# Tuning an antibody interface against a cytoplasmic protein

The starting design is an antibody Fv that sits across a helical surface and an adjoining loop of its target, a cytoplasmic protein.

Target sequence: MKKILLVAFQGQPMCFIHVLLNGLELKTAGHECKIIIEGEATTLIPEIIKESHFLHGLYNQVKEAGLIEGVCKACSMKMQVFEQIEKTGLPLLDDMSGHPGMVKYIEKGFEIVNF

Starting design: VH: EVQLVESGGGLVQPGGSLRLSCAASGFTFSDSTMNWVRQAPGKGLEWVGEIQSKSMYYTTHYAESVKGRFTISRDDSKNSLYLQMNSLKTEDTAVYYCARIDRNLFGDPDIKEGDHPWGQGTTVTVSS VL: DIVMTQTPLSLSVTPGQPASISCKSSQSLELDEDTDLLNWVLQKPGQSPQRLIYEASNRDSGVPDRFSGSGSGTDFTLKISRVEAEDVGVYYCMQILYRRTFGQGTKLEIK

Predicted structure:
Amino acid sequence: MKKILLVAFQGQPMCFIHVLLNGLELKTAGHECKIIIEGEATTLIPEIIKESHFLHGLYNQVKEAGLIEGVCKACSMKMQVFEQIEKTGLPLLDDMSGHPGMVKYIEKGFEIVNF
Amino acid sequence: EVQLVESGGGLVQPGGSLRLSCAASGFTFSDSTMNWVRQAPGKGLEWVGEIQSKSMYYTTHYAESVKGRFTISRDDSKNSLYLQMNSLKTEDTAVYYCARIDRNLFGDPDIKEGDHPWGQGTTVTVSS
Amino acid sequence: DIVMTQTPLSLSVTPGQPASISCKSSQSLELDEDTDLLNWVLQKPGQSPQRLIYEASNRDSGVPDRFSGSGSGTDFTLKISRVEAEDVGVYYCMQILYRRTFGQGTKLEIK
């Protein structure tokens, strides 16, 4: 059993789809997977939650599978999407100067893969 | 030969149910995003919904006009696409087409340059 | 929720003359810098629809080179440089970025 932390930085939907697909593949294969959404990728969330978005269904499967660890709070504020993300109920991560810290995952044996 | 064949259309009363089938051949059905599209008499084309491939985790999307009433499913072992229609209304009267309509998300030549067939359609009439 | 608006809705053309059909979307159809998720579909009389153009400007296999698609973002055009009798039918633009929505259709006739 592997422990994988997928970190999404890029604001392009075509980069983000790889995070979603890999998350579901890891879970299906019996591995532990957590997803953190940072940087420009925070701007995707207000769009993907719209039912018309082509990633909406895939995103919901990932969310319902419990894979989303959270969204960077500081990045959400910088990208001016904080209030929209707050309404989603996703965890806002801020334990490292407003950003998600990585050390706690490394110490738990997670391998970190950035997208 | 690449082919899609719809079946299961007919006359049904408002509030009734009907199940459409679509049989695929001549292309790799399991890799394809499959769609239902309808055309009311004398009208244009209206998208009904989609179901994506296994590699996209069979995700479904629906037009707002049918959401909650229609369910799309597929059986890749039988190369078959289905549309379950419940709580039918007179405005659901149309010819229903199944179609392969893929996005070329990853630049795969087989996706964008391959055959994107439409069936010949099956007629659904909803009236009292 | 993307609205696709075609103009004109009807077009009557002398054989050998050009034709042009406009399609406007209520939102950008750009997936990335080089890709707009807009298809053109033709439904000939008594037939099922068929794809002519994908990603705004790419002709499908077997589509004559007198057909060309152009445009990006929200504004798209299908041109037929020399209309032939076999080109009659209804032309639809279809966006495939957010769900799928069709324009109203443009009926092409020979006069």

Antibody residues are labelled HC (heavy chain) or LC (light chain), and unlabelled residues belong to the target. Numbering is sequential along each chain.

HC CDR2 lies against the target's helices, while HC CDR3 and LC CDR1 meet Met14 and Phe54. LC CDR3 follows the loop from Glu51 to Phe54. Everything said here about binding, structures and outcomes alike, comes from computed predictions rather than measurements.

Each round alters the template, the best design so far, which stays in place unless a variant ranks higher.

## Round 1

HC Y57W + T59W + L105V is expected to hurt badly. In the template, HC Tyr57 rests on Leu21, Leu24 and Leu58, HC Thr59 on Gly57, and HC Leu105 on Met14 and Phe54. The variant has no reliable placement. The tryptophans may crowd the helices, while valine shortens a hydrophobic contact.

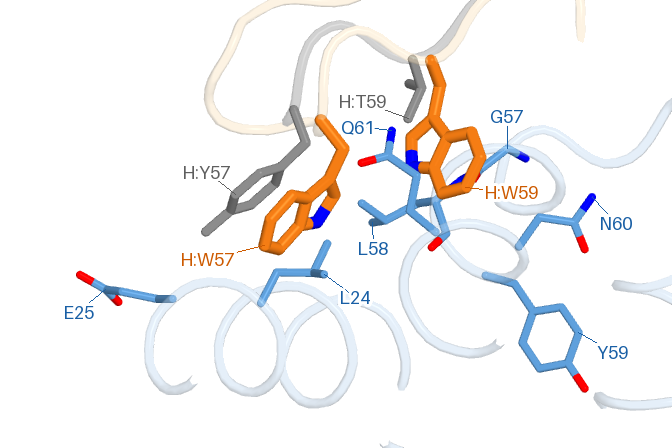
HC Y57W + T59W overlaid on the template's pose, with old side chains gray, new ones orange, and target residues including Leu24, Gly57 and Gln61 blue. The close-ups each come from a single predicted structure, whose polar contacts are dashed; the discussion ignores those that don't recur across predictions.

## Round 2

HC L105F + LC I96V is also expected to hurt greatly. The pose becomes uncertain. A rigid ring may fit poorly where HC Leu105 meets Met14 and Phe54, though LC Ile96, which lacks a steady target contact, could matter indirectly.

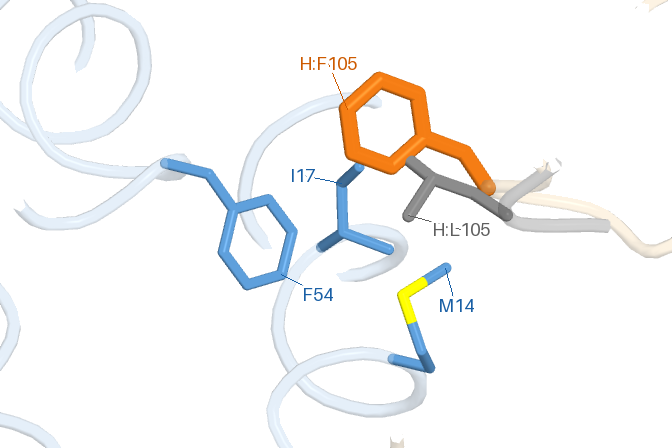
HC L105F beside Met14, Ile17 and Phe54.

## Round 3

Together, HC R103Y + LC Y98R are expected to hurt. They replace HC Arg103, which leans on Phe54, and LC Tyr98, which covers Ser52 and His53. Without a dependable pose, neither change can be singled out.

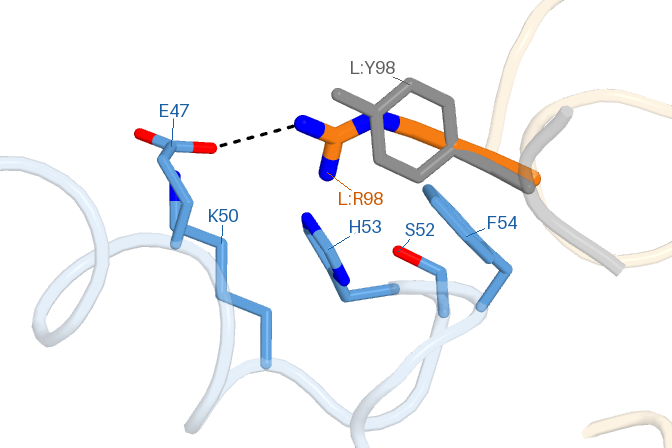
LC Y98R near Glu47, Ser52 and His53.

## Round 4

HC Q52M + LC R99S is expected to help, and this variant becomes the template. LC Ser99 gives up arginine's salt bridge to Glu51 but keeps the packing and backbone hydrogen bond with Ser52. HC Met52, like the glutamine before it, only grazes Phe54, while HC His61 gains contact with that ring. The salt bridge thus seems dispensable, though either change could explain the gain.

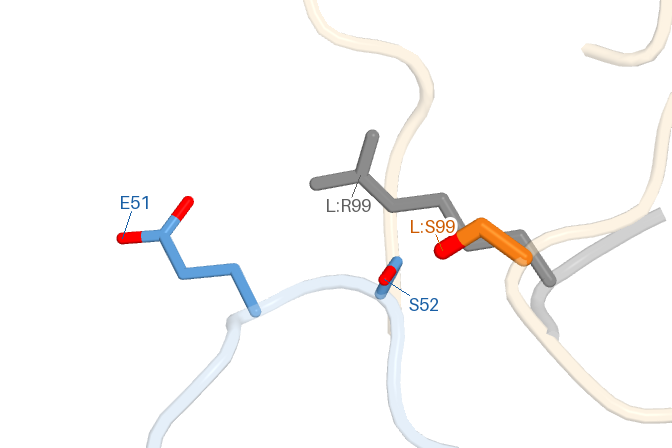
LC R99S beside Glu51 and Ser52.

## Round 5

The pair LC L37Q + R100A is expected to hurt severely. Neither original residue touches the target consistently, yet the variant cannot be placed with confidence. Direct contacts do not explain this result.

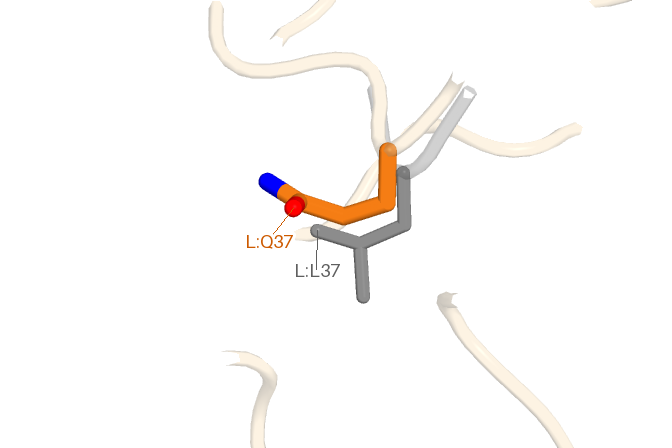
LC L37Q overlaid on the template's pose, with no target residue close enough to draw.

## Round 6

HC M56Q + L105V is expected to hurt a great deal. HC Met56 lies on Ile17 and Leu21, and HC Leu105 on Met14 and Phe54. No clear pose emerges for the variant, but a polar amide and a shorter branch plausibly cover this greasy surface less well.

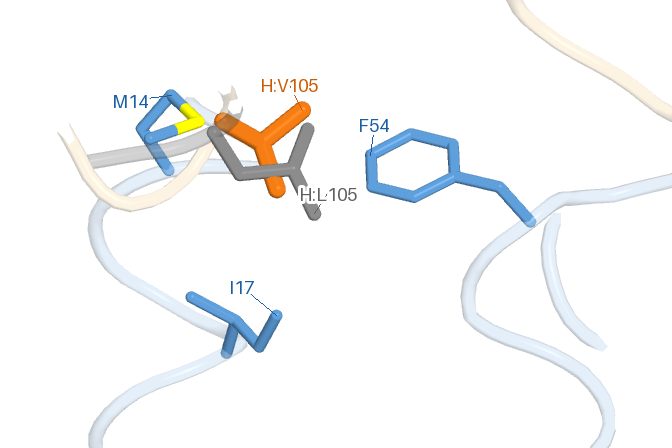
HC L105V with Met14, Ile17 and Phe54.

## Round 7

Combining HC S55I + HC F106V + LC Y98L is expected to hurt sharply. HC Phe106 spans Met14, Ile17, His18 and Leu21, and LC Tyr98 covers Ser52 and His53, whereas HC Ser55 only brushes Leu21. Losing both aromatic rings may be why the variant finds no convincing pose.

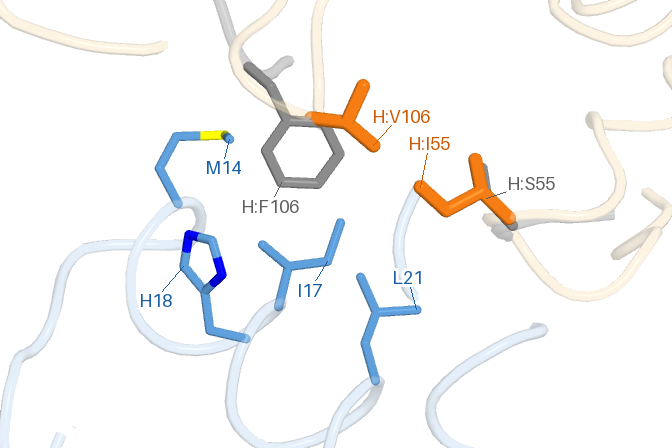
HC F106V + S55I overlaid on the template's pose near Met14, Ile17, His18 and Leu21.

## Round 8

HC S55R + LC R100P is expected to help, so both changes carry forward. HC Arg55 still only skims Leu21, and LC Pro100, like its predecessor, has no steady contact.

The effect may be indirect, perhaps through proline restricting its loop. HC Met52 settles on Phe54, HC Met56 trades Leu21 for Leu58, and LC Gln27 hydrogen-bonds to Lys50. Meanwhile, HC Tyr57 loses its bond to the Glu25 backbone and HC Phe106 leaves Ile17.

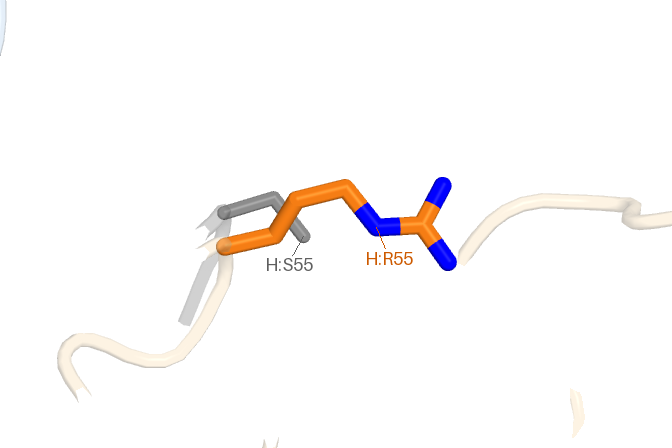
HC S55R, with no target residue within drawing range.

## Round 9

HC F106H + LC S99Y is expected to hurt heavily. HC His106 gives up phenylalanine's packing on Leu21 and scarcely reaches Met14 and His18. LC Tyr99 keeps the Ser52 contacts and adds packing and a hydrogen bond at Glu51, but LC Gln27 and LC Leu31 lose their bonds to Lys50 and Met14. The new contacts apparently cannot offset these losses.

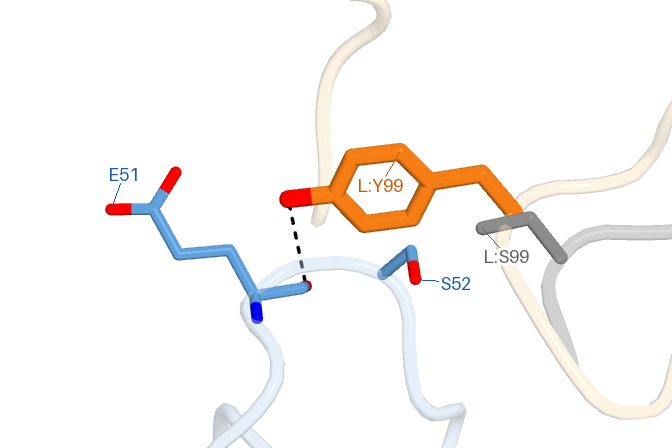
LC S99Y next to Glu51 and Ser52.

## Round 10

The set HC Y57R + LC L29V + LC D60S is expected to help and enters the template. HC Arg57 lets go of Leu21 but retains Leu24, Leu58 and the bond from its own backbone to Gln61. Arginine's long hydrocarbon stem can apparently stand in for the ring.

Elsewhere, HC Leu105 takes over Ile17 from HC Met56. Neither LC position contacts the target steadily, before or after, but either could share the credit.

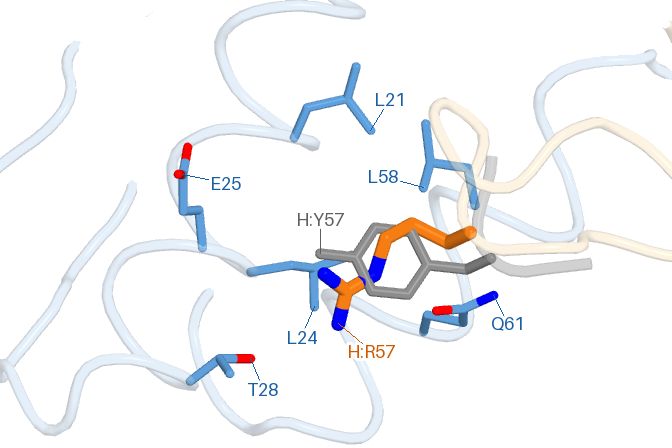
HC Y57R among Leu21, Leu24, Leu58 and Gln61.

## Round 11

HC I101W + LC D36S is expected to hurt. Neither position holds a steady target contact in either design, but HC Leu105 slips off Met14. The bulky tryptophan may reshape HC CDR3.

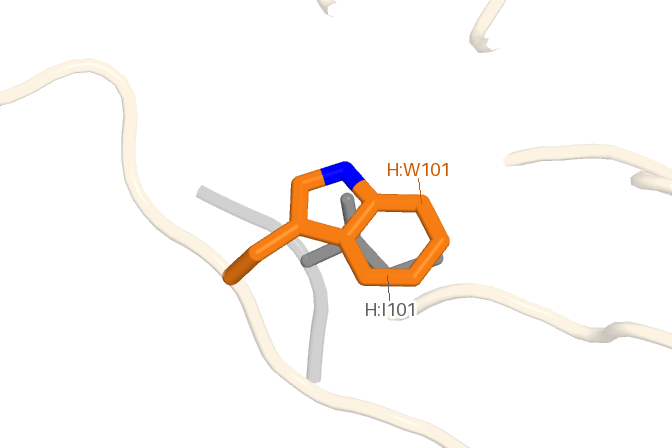
HC I101W, with no target residue near enough to show.

## Round 12

Shortening two side chains with HC R57T + LC L31V is expected to hurt. HC Thr57 hydrogen-bonds to Gln61 but no longer reaches Leu24 or Leu58. LC Val31 keeps Pro13 and Phe54 and adds Met14, so the lost helix packing seems the likelier cause.

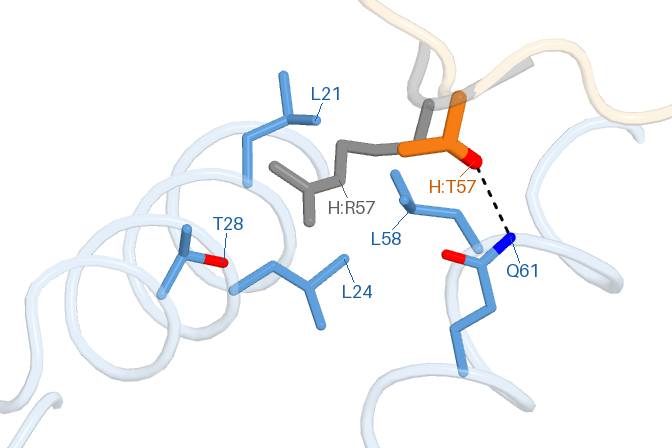
HC R57T near Leu24, Leu58 and Gln61.

## Round 13

HC R55I + LC Y98Q is likewise expected to hurt. HC position 55 stays at the fringe of Leu21. LC Gln98 touches and hydrogen-bonds to Ser52 but lacks tyrosine's His53 packing and Glu47 bond. LC Leu97 also loses its backbone bond to Phe54, suggesting that the tyrosine helps seat this loop.

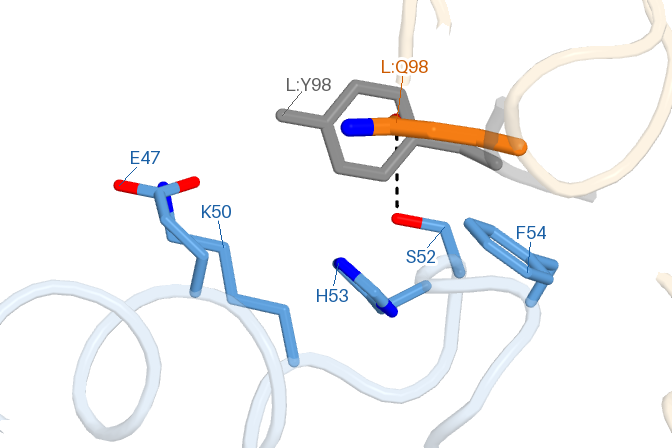
LC Y98Q with Glu47, Ser52, His53 and Phe54.

## Round 14

HC R55Y + HC F106L + LC L97G is expected to hurt strongly. HC Tyr55 gains packing on Leu21, but HC Leu106 loses it and merely brushes His18. LC Gly97 forfeits both leucine's packing and its backbone bond with Phe54. Glycine's flexibility may explain why even the backbone contact goes.

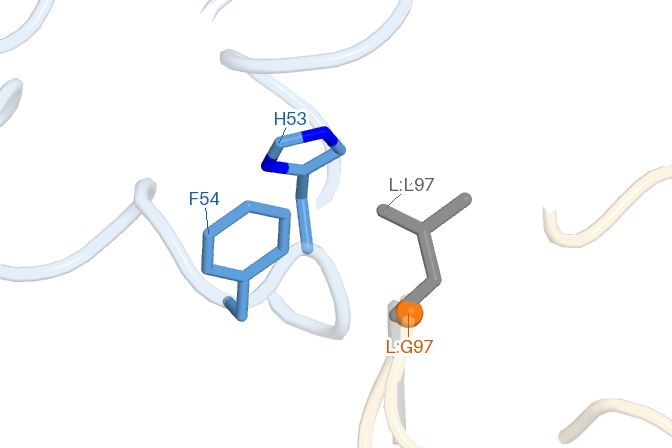
LC L97G beside His53 and Phe54.

## Round 15

The changes HC T59I + HC R103F + LC L97S are expected to hurt badly. They alter HC Thr59 against Gly57, along with HC Arg103 and LC Leu97 against Phe54. The resulting pose is unreliable, so disturbed packing around Phe54 is only one possible cause.

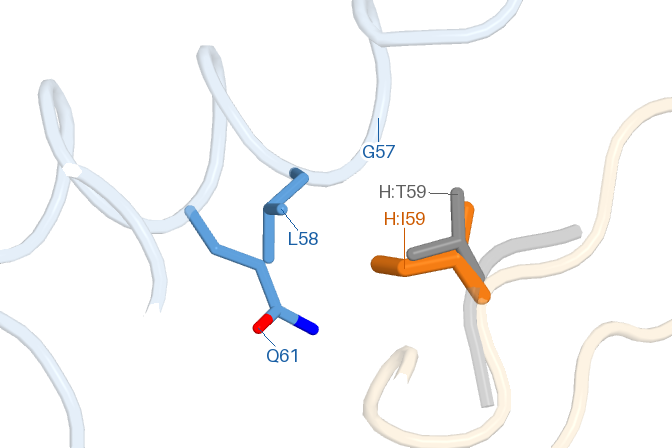
HC T59I near Gly57, Leu58 and Gln61.

## Round 16

HC R57S + LC L31D + LC S99T is expected to hurt greatly. HC Ser57 keeps the Gln61 bond but loses Leu24 and Leu58. LC Asp31 abandons Pro13 and Phe54, and HC Met52 and LC Leu97 also come off Phe54, while LC Thr99 preserves the Ser52 bond. Small polar or charged groups appear poorly suited to these hydrophobic patches.

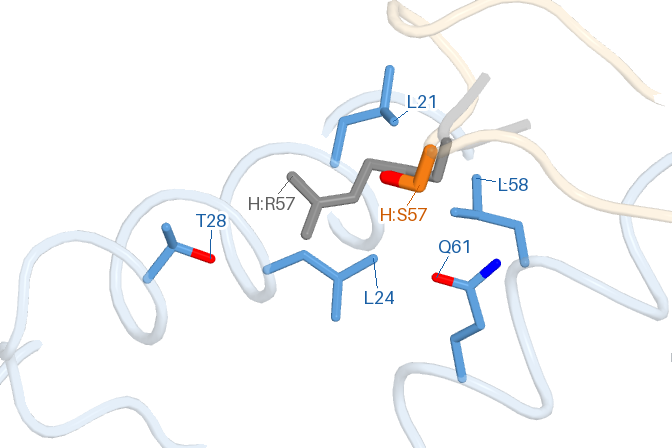
HC R57S with Leu24, Leu58 and Gln61.

## Round 17

Taken together, HC T59R + LC Y98A + LC S99N are expected to hurt severely. No trustworthy pose remains. Arginine may crowd Gly57, and alanine removes the side chain that engages Glu47, Ser52 and His53. Whether LC Asn99 keeps the backbone bond to Ser52 is unknown.

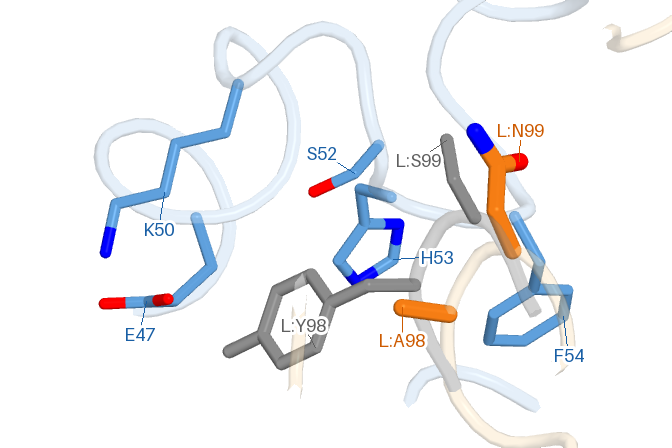
LC Y98A + S99N near Glu47, Glu51, Ser52 and His53.

## What this target wants from a binder

The best design is the template from round 10, predicted to be far better than the start. It carries HC Q52M + S55R + Y57R and LC L29V + D60S + R99S + R100P.

Final design: VH: EVQLVESGGGLVQPGGSLRLSCAASGFTFSDSTMNWVRQAPGKGLEWVGEIMSKRMRYTTHYAESVKGRFTISRDDSKNSLYLQMNSLKTEDTAVYYCARIDRNLFGDPDIKEGDHPWGQGTTVTVSS VL: DIVMTQTPLSLSVTPGQPASISCKSSQSVELDEDTDLLNWVLQKPGQSPQRLIYEASNRSSGVPDRFSGSGSGTDFTLKISRVEAEDVGVYYCMQILYSPTFGQGTKLEIK

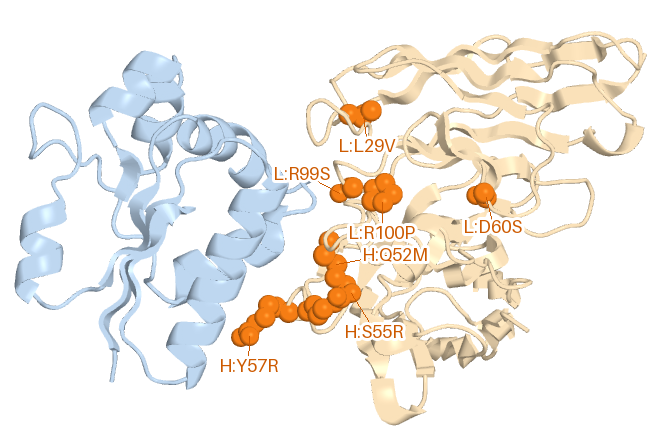
The whole final complex, with the target pale blue, the binder pale orange, and side chains that differ from the start as orange spheres.

Because every variant combines changes, preferences at single positions remain inferences. The predictions favor surrounding Phe54 with side chains that offer ample packing surface: HC Met52, HC His61, HC Arg103, HC Leu105, LC Leu31 and LC Leu97.

On the helices, they favor leucine at HC 105 for Met14 and Ile17, phenylalanine at HC 106 for Leu21, and methionine at HC 56 for Leu58. HC 57 does best with enough reach for Leu24 and Leu58, as arginine or tyrosine provides, while compact HC Thr59 suits Gly57.

Along the target's loop, they favor LC Tyr98, which covers Ser52 and His53 and bonds to nearby Glu47. Backbone hydrogen bonds from LC Leu97 to Phe54 and LC Ser99 to Ser52 flank it, and HC Lys67 supplies a salt bridge to Glu51.

The predictions argue against shrinking the hydrophobic contacts or making them polar, removing the rings at HC 106 and LC 98, and adding bulk at HC 59 or HC 105.